# Tuning an antibody Fv against porcine PSP-I

The target is PSP-I, a major glycoprotein of pig seminal plasma. The site is a largely hydrophobic patch of beta strands, bordered by charged and polar residues from loops and both chain ends.

Target sequence: LDYHACGGRLTDDYGTIFTYKGPKTECVWTLQVDPKYKLLVSIPTLNLTCGKEYVEILEGAPGSKSLGKFCEGLSILNRGSSGMTVKYKRDSGHPASPYEIIFLRDSQG

Starting Fv: VH: QITLKESGPTLVKPTQTLTLTCTFSGFSLSEILEFISWIRQPPGKALEWLASINWYDIKYYNPSLKSRLTVTKDTSKNQVVLTMTNMDPVDTATYYCARGYRLRLDYWGQGTLVTVSS VL: DIQMTQSPSSLSTSVGDRVTITCRASQDIDNKVAWYQQKPGKAPKLLIYDADNLESGVASRFSGSGSGTDFTFTISSLQPEDVATYFCQQNRKFSTTFGQGTKLEIK

Backbone model:
């Protein structure tokens, strides 16, 4: 499923978060799958304006351990719990750079 | 340059286990939504997805066939192996392996017909 | 499972004609449909993904449209080499499913 809104609760087993083009400067997506599975979050290519924008990936719900803040990179991959959090933030007045953030439920086992 | 090829037996007796190998080249599995998928097609009928596997050993199976299917990979050989137990004449089909990129199947092997009969 | 119901099951028409094939999903699948061409004895070939995106190297006479549950595949001007069976596929869920196919022939 393709997600274009700023934030929200995402319960599909996989999907893609695309650049939010509206006025909000901070977006928070909470990802939730069946508790017996874990999630992966992947950013194949990230090319934001470092110092002005970042994506942060949390291992679990909001307030949980941060797995990193990223502004650029290739093949970013983070494995977390059954409920991960993805955050995007940009400085006020800075336009959003393109991003594409992929999530997938891990297989059972 | 991207190629996939299925190999394995073309005739299987009822109750036997089918093992098929997909050998691929011209790409590496690298993204979490990039899968090698097995799909079958009975003569004259619709395609049916069987199983998928990615680089990170995440595996998905068709729920109606899950108890009969196992998919594994050997990345050093660029191979994915499908095992399907307890074959029956209704399982007669052409079996394909294909690359699934963001869940669309953009490259396919030529397929191998597997006949199940006594 | 999400069922994909394809219509018509077969179609016979003339070179140069406009061809329209439809798929209906049993539930909302956003734009997550792909269309494939399959010639006798060959593997399917991906033509269109995400409802309306033409795969690289595919002729511009092929197009797709739709969202939600109703999707359309179009050949703007049928060519002799387009004789094939055409399938839709939903990939909204990981349990991907295919339409039954539409056999396209030339009169």
């Amino acid at each position: 499923l393709d997600y274009h809104a700023c934030g929200g609760r995402l319960t599909d087993d996989y999907g893609t978060i695309f650049t939010y083009k509206g006025p909000k400067t901070e977006c928070v997506w909470t990802l939730q799958v069946d508790p017996k599975y874990k999630l992966l979050v992947s950013i194949p290519t990230l090319n934001l304006t470092c110092g002005k924008e970042y994506v942060e990936i949390l291992e679990g719900a909001p307030g949980s351990k941060s797995l990193g803040k990223f502004c650029e990179g290739l093949s970013i991959l983070n494995r977390g719990s059954s409920g991960m959090t993805v955050k995007y933030k940009r400085d006020s007045g800075h336009p959003a750079s393109p991003y594409e953030i992929i999530f997938l439920r891990d297989s059972q086992g | 340059q991207i190629t996939l090829k299925e190999s394995g037996p073309t005739l299987v007796k009822p109750t036997q286990t089918l093992t098929l190998t997909c050998t691929f080249s011209g790409f590496s599995l690298s993204e979490i939504l990039e899968f090698i998928s097995w799909i079958r097609q009975p003569p004259g009928k619709a395609l049916e997805w069987l199983a998928s596997i990615n680089w990170y050993d995440i595996k998905y199976y068709n729920p109606s066939l899950k108890s009969r299917l196992t998919v594994t990979k050997d990345t050093s050989k660029n191979q994915v192996v499908l095992t399907m137990t307890n074959m029956d004449p209704v399982d007669t089909a052409t079996y394909y392996c294909a690359r699934g990129y963001r869940l669309r199947l953009d490259y396919w092997g030529q397929g191998t017909l597997v006949t199940v009969s006594s | 499972d999400i069922q994909m119901t394809q219509s018509p099951s077969s179609l016979s028409t003339s070179v140069g004609d406009r061809v329209t094939i439809t798929c209906r999903a049993s539930q909302d699948i956003d734009n997550k449909v792909a269309w494939y061409q399959q010639k006798p004895g060959k593997a399917p070939k991906l033509l269109i993904y995400d409802a309306d995106n033409l795969e690289s190297g595919v002729a511009s006479r092929f197009s797709g449209s739709g969202s939600g549950t109703d999707f359309t595949f179009t050949i703007s001007s049928l060519q002799p080499e387009d004789v094939a069976t055409y399938f839709c596929q939903q990939n909204r869920k990981f349990s991907t499913t295919f339409g039954q196919g539409t056999k396209l022939e030339i009169k």

All structures and binding outcomes here are computed, not measured. Numbering is sequential along each chain, without an antibody scheme. Binder residues are marked heavy or light, and all others belong to the target. Each variant is built on the best design so far, the template.

## 1. Heavy Asn54Phe + Tyr56Ser

Heavy Asn54 grazes target Leu104, and heavy Tyr56 rests on Leu77. Relative to the template, the pair seems to strongly disfavor the modelled complex.

Heavy Phe54 finds no lasting partner, while heavy Ser56 makes a backbone hydrogen bond to Arg79. The pose shifts and heavy Ile32 loses Ile102 and Leu104, which may explain the cost.

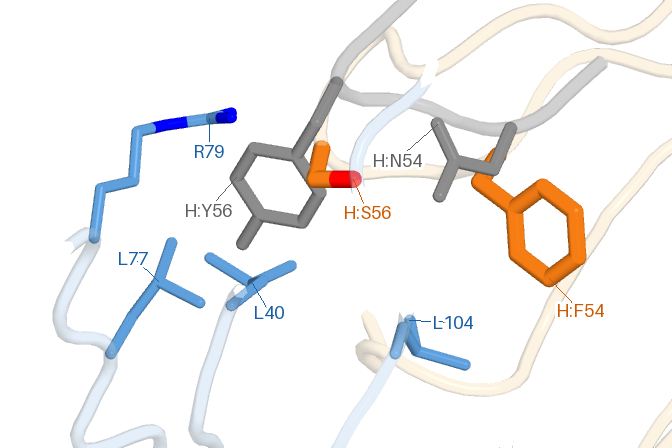
Heavy Asn54Phe + Tyr56Ser near Leu77, Arg79 and Leu104, with old side chains gray, new ones orange and target residues blue. These views use one predicted model apiece and draw its polar contacts as dashes; some don't hold up in repeat predictions, and the text doesn't count them.

## 2. Light Lys32Arg + Arg92Lys

Light Lys32 forms a salt bridge with Asp2, while light Arg92 pairs with Asp12 and touches Leu1. For these swaps, predicted binding is probably lower.

Both bridges survive, and light Arg32 takes over Leu1. Any cost may lie elsewhere, since heavy Ile32, Leu33 and Phe35 each lose some packing.

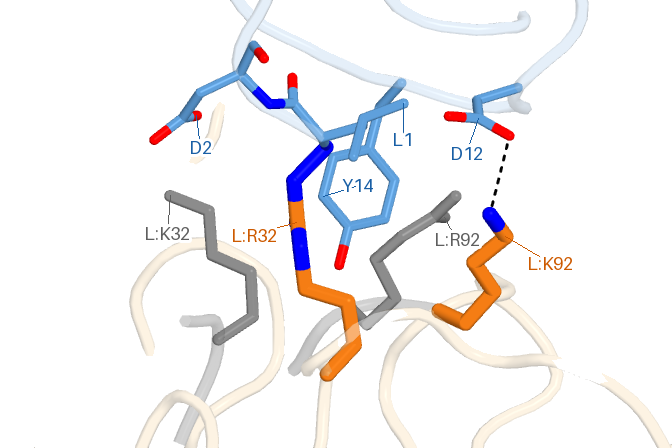
Light Lys32Arg + Arg92Lys near target Leu1, Asp2 and Asp12.

## 3. Heavy Ile32Val + Leu33Arg + Ile58Arg + Tyr60Leu

All four original residues touch Leu104, and between them they also cover Tyr14, Leu40 and Ile102. Per the model, this set lowers affinity sharply.

No reliable pose emerges. Burying two arginines against hydrophobic surface is a plausible cause, but no mutation is isolated.

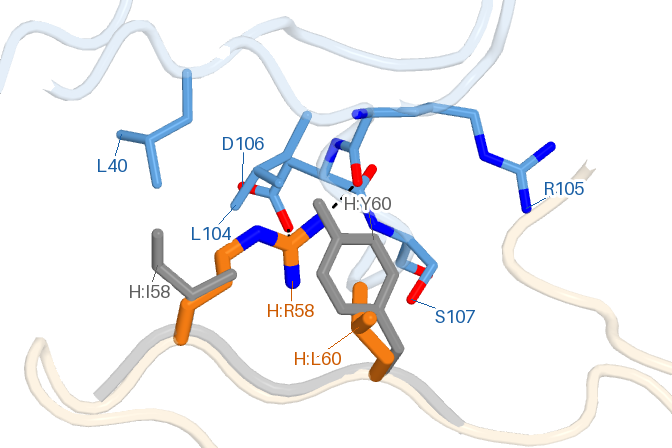
Heavy Ile58Arg + Tyr60Leu near target Leu104 and Arg105, with the old binder overlaid on the new pose.

## 4. Heavy Tyr56Ile + light Arg92Lys + Lys93Asn

Heavy Tyr56 contacts Leu77, light Arg92 holds Leu1 and Asp12, and light Lys93 skims Tyr14. With these mutations in place, expected binding is about the same, so the template stays.

Light Lys92 keeps both contacts, suggesting either positive side chain serves. Heavy Ile56 and light Asn93 hardly engage.

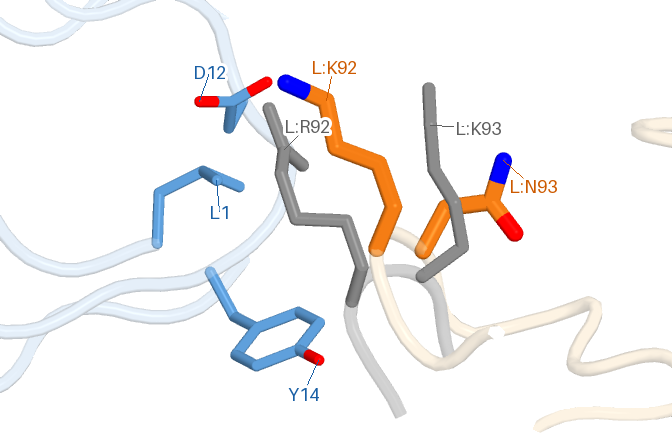
Light Arg92Lys + Lys93Asn near target Leu1, Asp12 and Tyr14.

## 5. Heavy Phe35Trp + Ile58Gln + light Asp30Met + Arg92Val

Both original heavy residues lie against Leu104. Both light residues touch Leu1, and light Arg92 also bridges to Asp12. The combination is predicted to strongly disfavor complex formation.

The pose is too uncertain to read. Valine cannot form a salt bridge, and added bulk and polarity around Leu104 could also hurt.

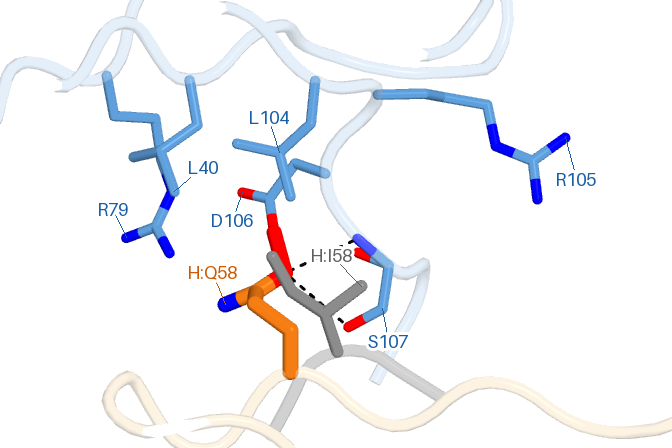
Heavy Ile58Gln near target Leu40, Leu104 and Asp106.

## 6. Heavy Lys59Glu + light Lys93Glu

These lysines only brush Ser107 and Tyr14, respectively. For the double charge reversal, computed binding is steady.

Heavy Glu59 bonds to Ser107 through its own backbone, and light Glu93 stays peripheral. Neither charge appears important.

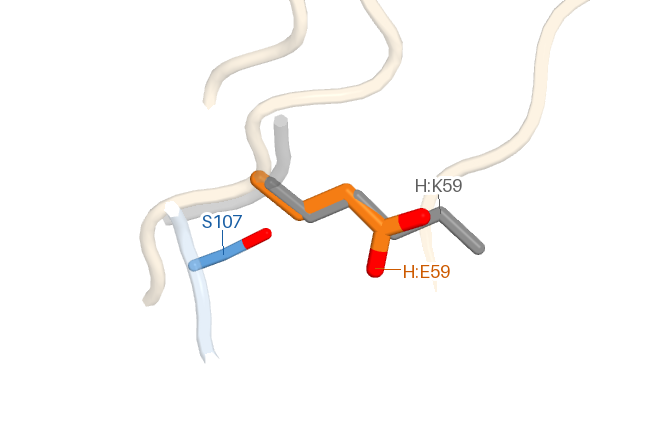
Heavy Lys59Glu beside target Ser107.

## 7. Heavy Leu33Ile + Ile58Glu

Heavy Leu33 covers Tyr14, Ile102 and Leu104, while heavy Ile58 meets Leu40, Leu104 and Asp106. Per the model, the pair probably does not alter affinity.

Heavy Ile33 retains only Ile102. Heavy Glu58 leaves Leu104 but gains a salt bridge to Arg79 and hydrogen bonds to Ser107. These may offset the lost packing and repulsion from nearby Asp106.

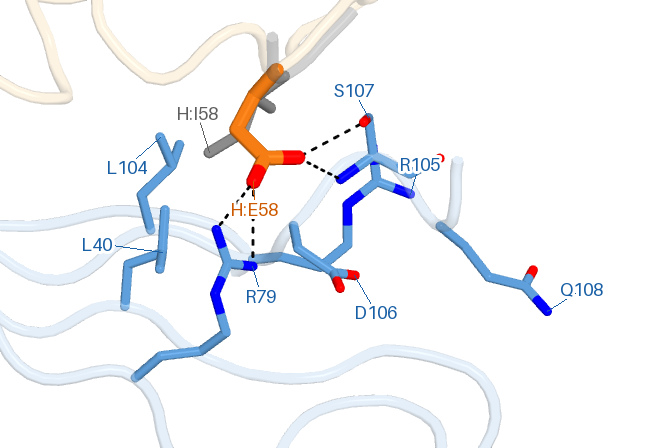
Heavy Ile58Glu near target Arg79, Asp106 and Ser107.

## 8. Heavy Ile32Thr + Leu103Trp + light Lys93Phe

Heavy Ile32 nestles among Leu40, Ser42, Ile102, Phe103 and Leu104. Heavy Leu103 leans on Tyr14, which light Lys93 grazes. With this set in place, predicted binding is weaker than the template's.

Both new aromatics contact Tyr14. Heavy Thr32 hydrogen-bonds to Ser42 but loses Leu40, Ile102 and Phe103, likely a poor trade in such nonpolar surroundings.

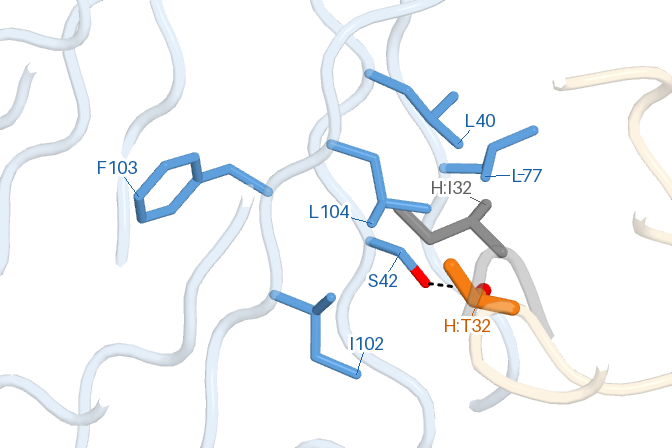
Heavy Ile32Thr among target Leu40, Ser42, Ile102 and Leu104.

## 9. Heavy Glu31Arg + Ile58Asn + light Lys93Phe

Heavy Glu31 touches Pro44, heavy Ile58 spans Leu40, Leu104 and Asp106, and light Lys93 skims Tyr14. Relative to the template, these mutations seem to disfavor the modelled complex.

Heavy Arg31 keeps Pro44, while heavy Asn58 exchanges its packing for a hydrogen bond to Asp106. That exchange may contribute, as may the lost bridge between heavy Arg102 and target Glu100.

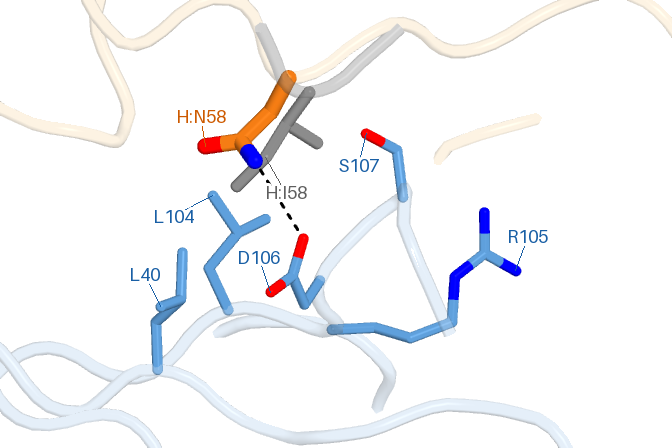
Heavy Ile58Asn near target Leu40, Leu104 and Asp106.

## 10. Heavy Leu33Thr + Tyr56Phe + Tyr60Lys

Heavy Leu33 and Tyr60 both contact target Leu104, and heavy Tyr56 meets Leu77. For this trio, expected binding is lower.

Heavy Phe56 preserves its contact, but heavy Thr33 only grazes Ile102. Heavy Lys60 keeps a hydrogen bond to the Arg105 backbone while bringing like charges together. Repulsion and thinner cover over Leu104 are both plausible costs.

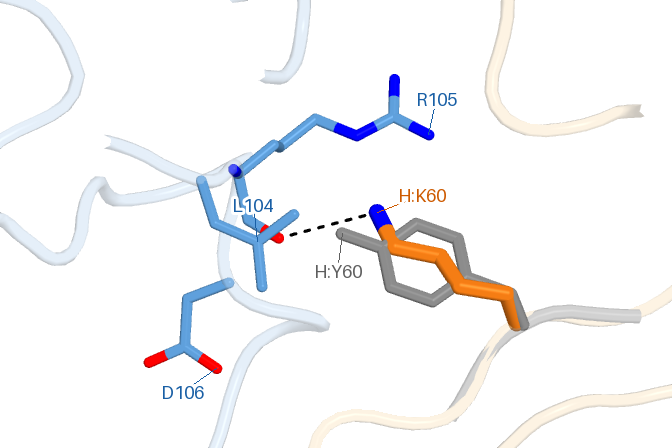
Heavy Tyr60Lys near target Leu104 and Arg105.

## 11. Heavy Ile58Val + light Asp30Ser + Arg92Lys

Heavy Ile58 touches Leu40, Leu104 and Asp106. Both light residues meet Leu1, and light Arg92 pairs with Asp12. Per the model, this set boosts affinity, and it becomes the template.

Heavy Val58 retains Leu104 and Asp106, light Lys92 keeps both partners, and light Ser30 scarcely reaches Leu1. The contacts don't explain the gain, though removing a negative charge near Asp2 might help.

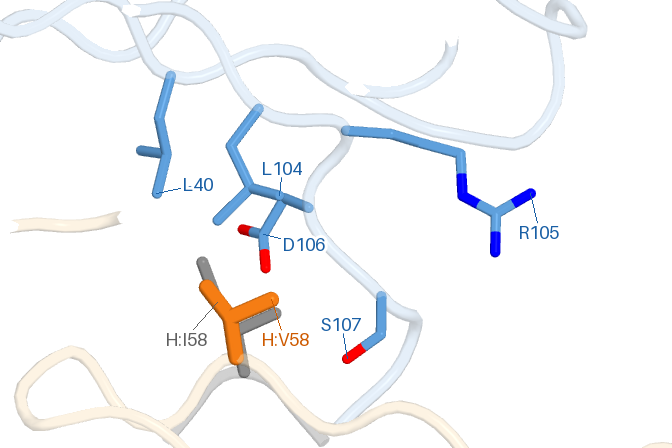
Heavy Ile58Val near target Leu40, Leu104 and Asp106.

## 12. Heavy Glu31Thr + Tyr60His + Leu103Met + light Asn91Thr

Heavy Glu31 touches Pro44, heavy Tyr60 holds Leu104 and Arg105, and heavy Leu103 and light Asn91 engage Tyr14. With these mutations in place, predicted binding is far weaker.

Both threonines keep the old contacts, but heavy His60 only brushes Arg105 and heavy Met103 disengages. Heavy Phe35 also loses Leu104, and light Lys32 its Asp2 bridge, so the damage may be cumulative.

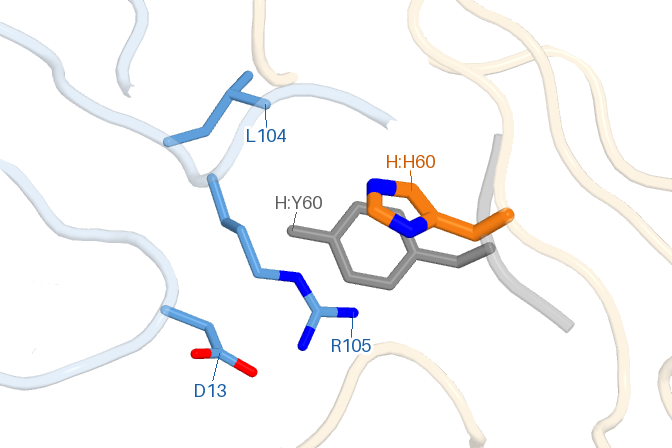
Heavy Tyr60His near target Asp13, Leu104 and Arg105.

## 13. Heavy Glu31Ser + Lys59Glu + light Lys92Arg

Heavy Glu31 meets Pro44, heavy Lys59 contacts Ser107 and Gly109, and light Lys92 holds Leu1 and Asp12. The changes seem to leave modelled complex formation unaffected.

The Pro44 and Gly109 contacts go and look dispensable. The backbone bond to Ser107 persists, and light Arg92 does the lysine's job.

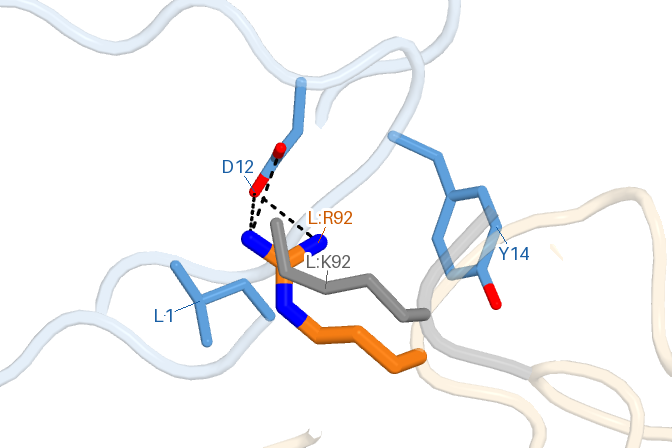
Light Lys92Arg near target Leu1 and Asp12.

## 14. Heavy Tyr60His + light Phe94Val

Heavy Tyr60 lies against Leu104 and Arg105, while light Phe94 now only skims Tyr14 and Leu104. For this pair, computed binding is slightly higher, and both mutations join the template.

Heavy His60 keeps Leu104 and the bond to the Arg105 backbone, unlike in variant 12, so its fit appears to depend on context. Light Val94 gains packing and a backbone hydrogen bond with Asp13, perhaps because a smaller side chain lets the loop approach.

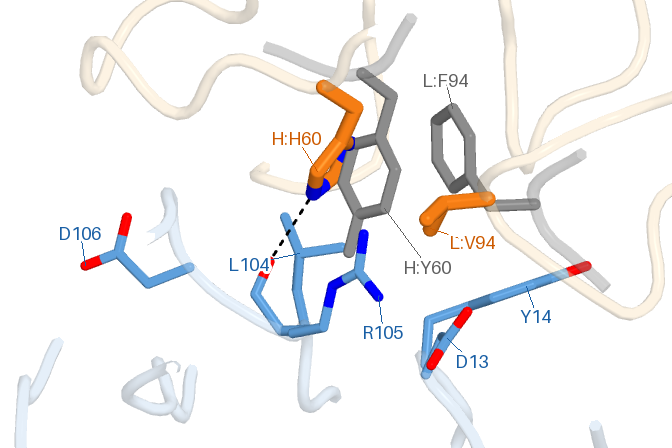
Heavy Tyr60His + light Phe94Val near target Asp13, Leu104 and Arg105.

## 15. Heavy Trp55Phe + Tyr56Ile + light Lys32Arg

Heavy Trp55 has no stable partner, heavy Tyr56 contacts Leu77 and Arg79, and light Lys32 now touches only Leu1. Per the model, affinity probably does not change.

Heavy Phe55 stays unengaged, heavy Ile56 adds Leu40, and light Arg32 bridges to Asp2. Packing lost at heavy Ile32 and His60 may cancel those gains.

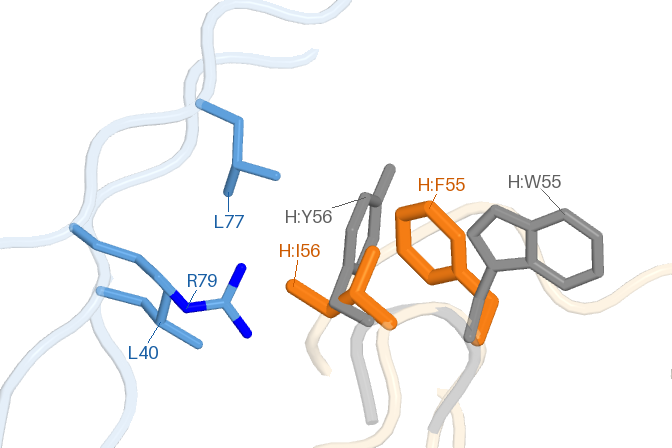
Heavy Trp55Phe + Tyr56Ile near target Leu40, Leu77 and Arg79.

## 16. Heavy Tyr56Ile + Gly100Ala + Leu103Met + light Lys93Ser

Heavy Tyr56 meets Leu77 and Arg79, heavy Gly100 lacks a partner, heavy Leu103 rests on Tyr14, and light Lys93 grazes Asp13 and Tyr14. With these in place, expected binding roughly matches the template's.

The heavy replacements reproduce the old contacts. Light Ser93 hydrogen-bonds to Asp13, possibly balanced by heavy Arg102 losing target Thr16 and Glu100.

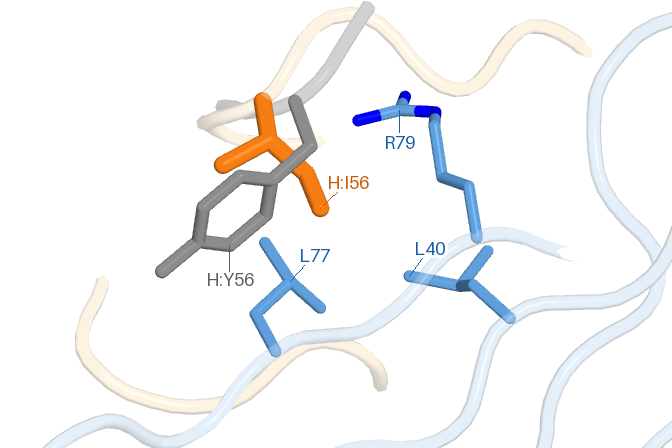
Heavy Tyr56Ile near target Leu40, Leu77 and Arg79.

## 17. Heavy Tyr56Ile + light Lys32Arg + Asn91Thr + Lys93Ser

Heavy Tyr56 contacts Leu77 and Arg79, light Lys32 touches Leu1, light Asn91 bonds to Tyr14 through its backbone, and light Lys93 brushes Asp13 and Tyr14. Relative to the template, this set seems to slightly favor the modelled complex, and it is carried forward.

Heavy Ile56 adds Leu40, light Thr91 keeps its backbone bond, and light Ser93 hydrogen-bonds to Asp13. Light Arg32 and heavy Arg102 both pair with Asp2, the latter giving up Glu100. Contacts seen separately in variants 15 and 16 now coincide without the packing losses, which may explain the edge.

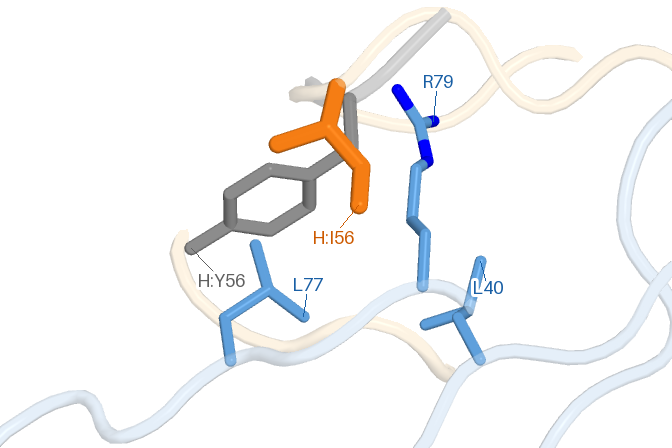
Heavy Tyr56Ile beside target Leu40, Leu77 and Arg79.

## The resulting design

Variant 17 is the best overall, with predicted binding far stronger than at the start. It carries heavy Tyr56Ile + Ile58Val + Tyr60His and light Asp30Ser + Lys32Arg + Asn91Thr + Arg92Lys + Lys93Ser + Phe94Val.

Final Fv: VH: QITLKESGPTLVKPTQTLTLTCTFSGFSLSEILEFISWIRQPPGKALEWLASINWIDVKHYNPSLKSRLTVTKDTSKNQVVLTMTNMDPVDTATYYCARGYRLRLDYWGQGTLVTVSS VL: DIQMTQSPSSLSTSVGDRVTITCRASQDISNRVAWYQQKPGKAPKLLIYDADNLESGVASRFSGSGSGTDFTFTISSLQPEDVATYFCQQTKSVSTTFGQGTKLEIK

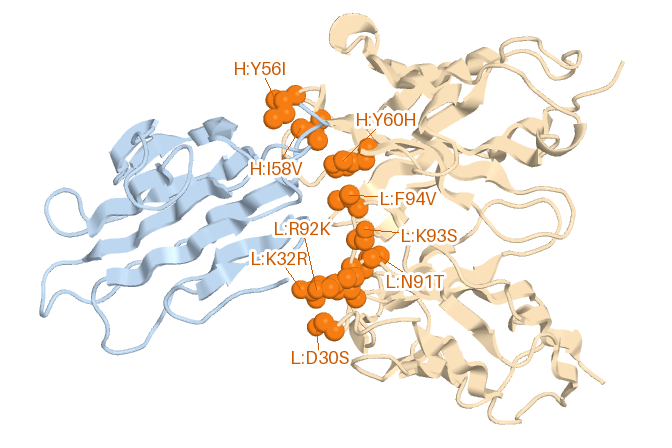
The final complex, with the target pale blue, the binder pale orange and side chains changed from the start as orange spheres.

## What PSP-I wants from a binder

The predictions favor hydrophobic cover over target Leu40, Ile102 and Leu104, supplied by heavy Ile32, Leu33, Phe35 and Val58. They also favor a ring at heavy 60, tyrosine or histidine, that touches Leu104 and bonds to the Arg105 backbone. Nonpolar side chains suit heavy 56 against Leu77 and heavy 103 against Tyr14.

Along the acidic rim, they favor positive charges at light 32 and heavy 102 for Asp2, and at light 92 for Asp12. Small residues at light 93 and 94 engage Asp13, while heavy 31 and 59 look tolerant.

Since mutations always came in groups, the warnings are inferences. Avoid polar or positive replacements at heavy 32 and 33, serine at heavy 56 combined with phenylalanine at heavy 54, and lysine facing Arg105. Among polar residues at heavy 58, only glutamate, which reaches Arg79, appears in a variant that holds its predicted affinity.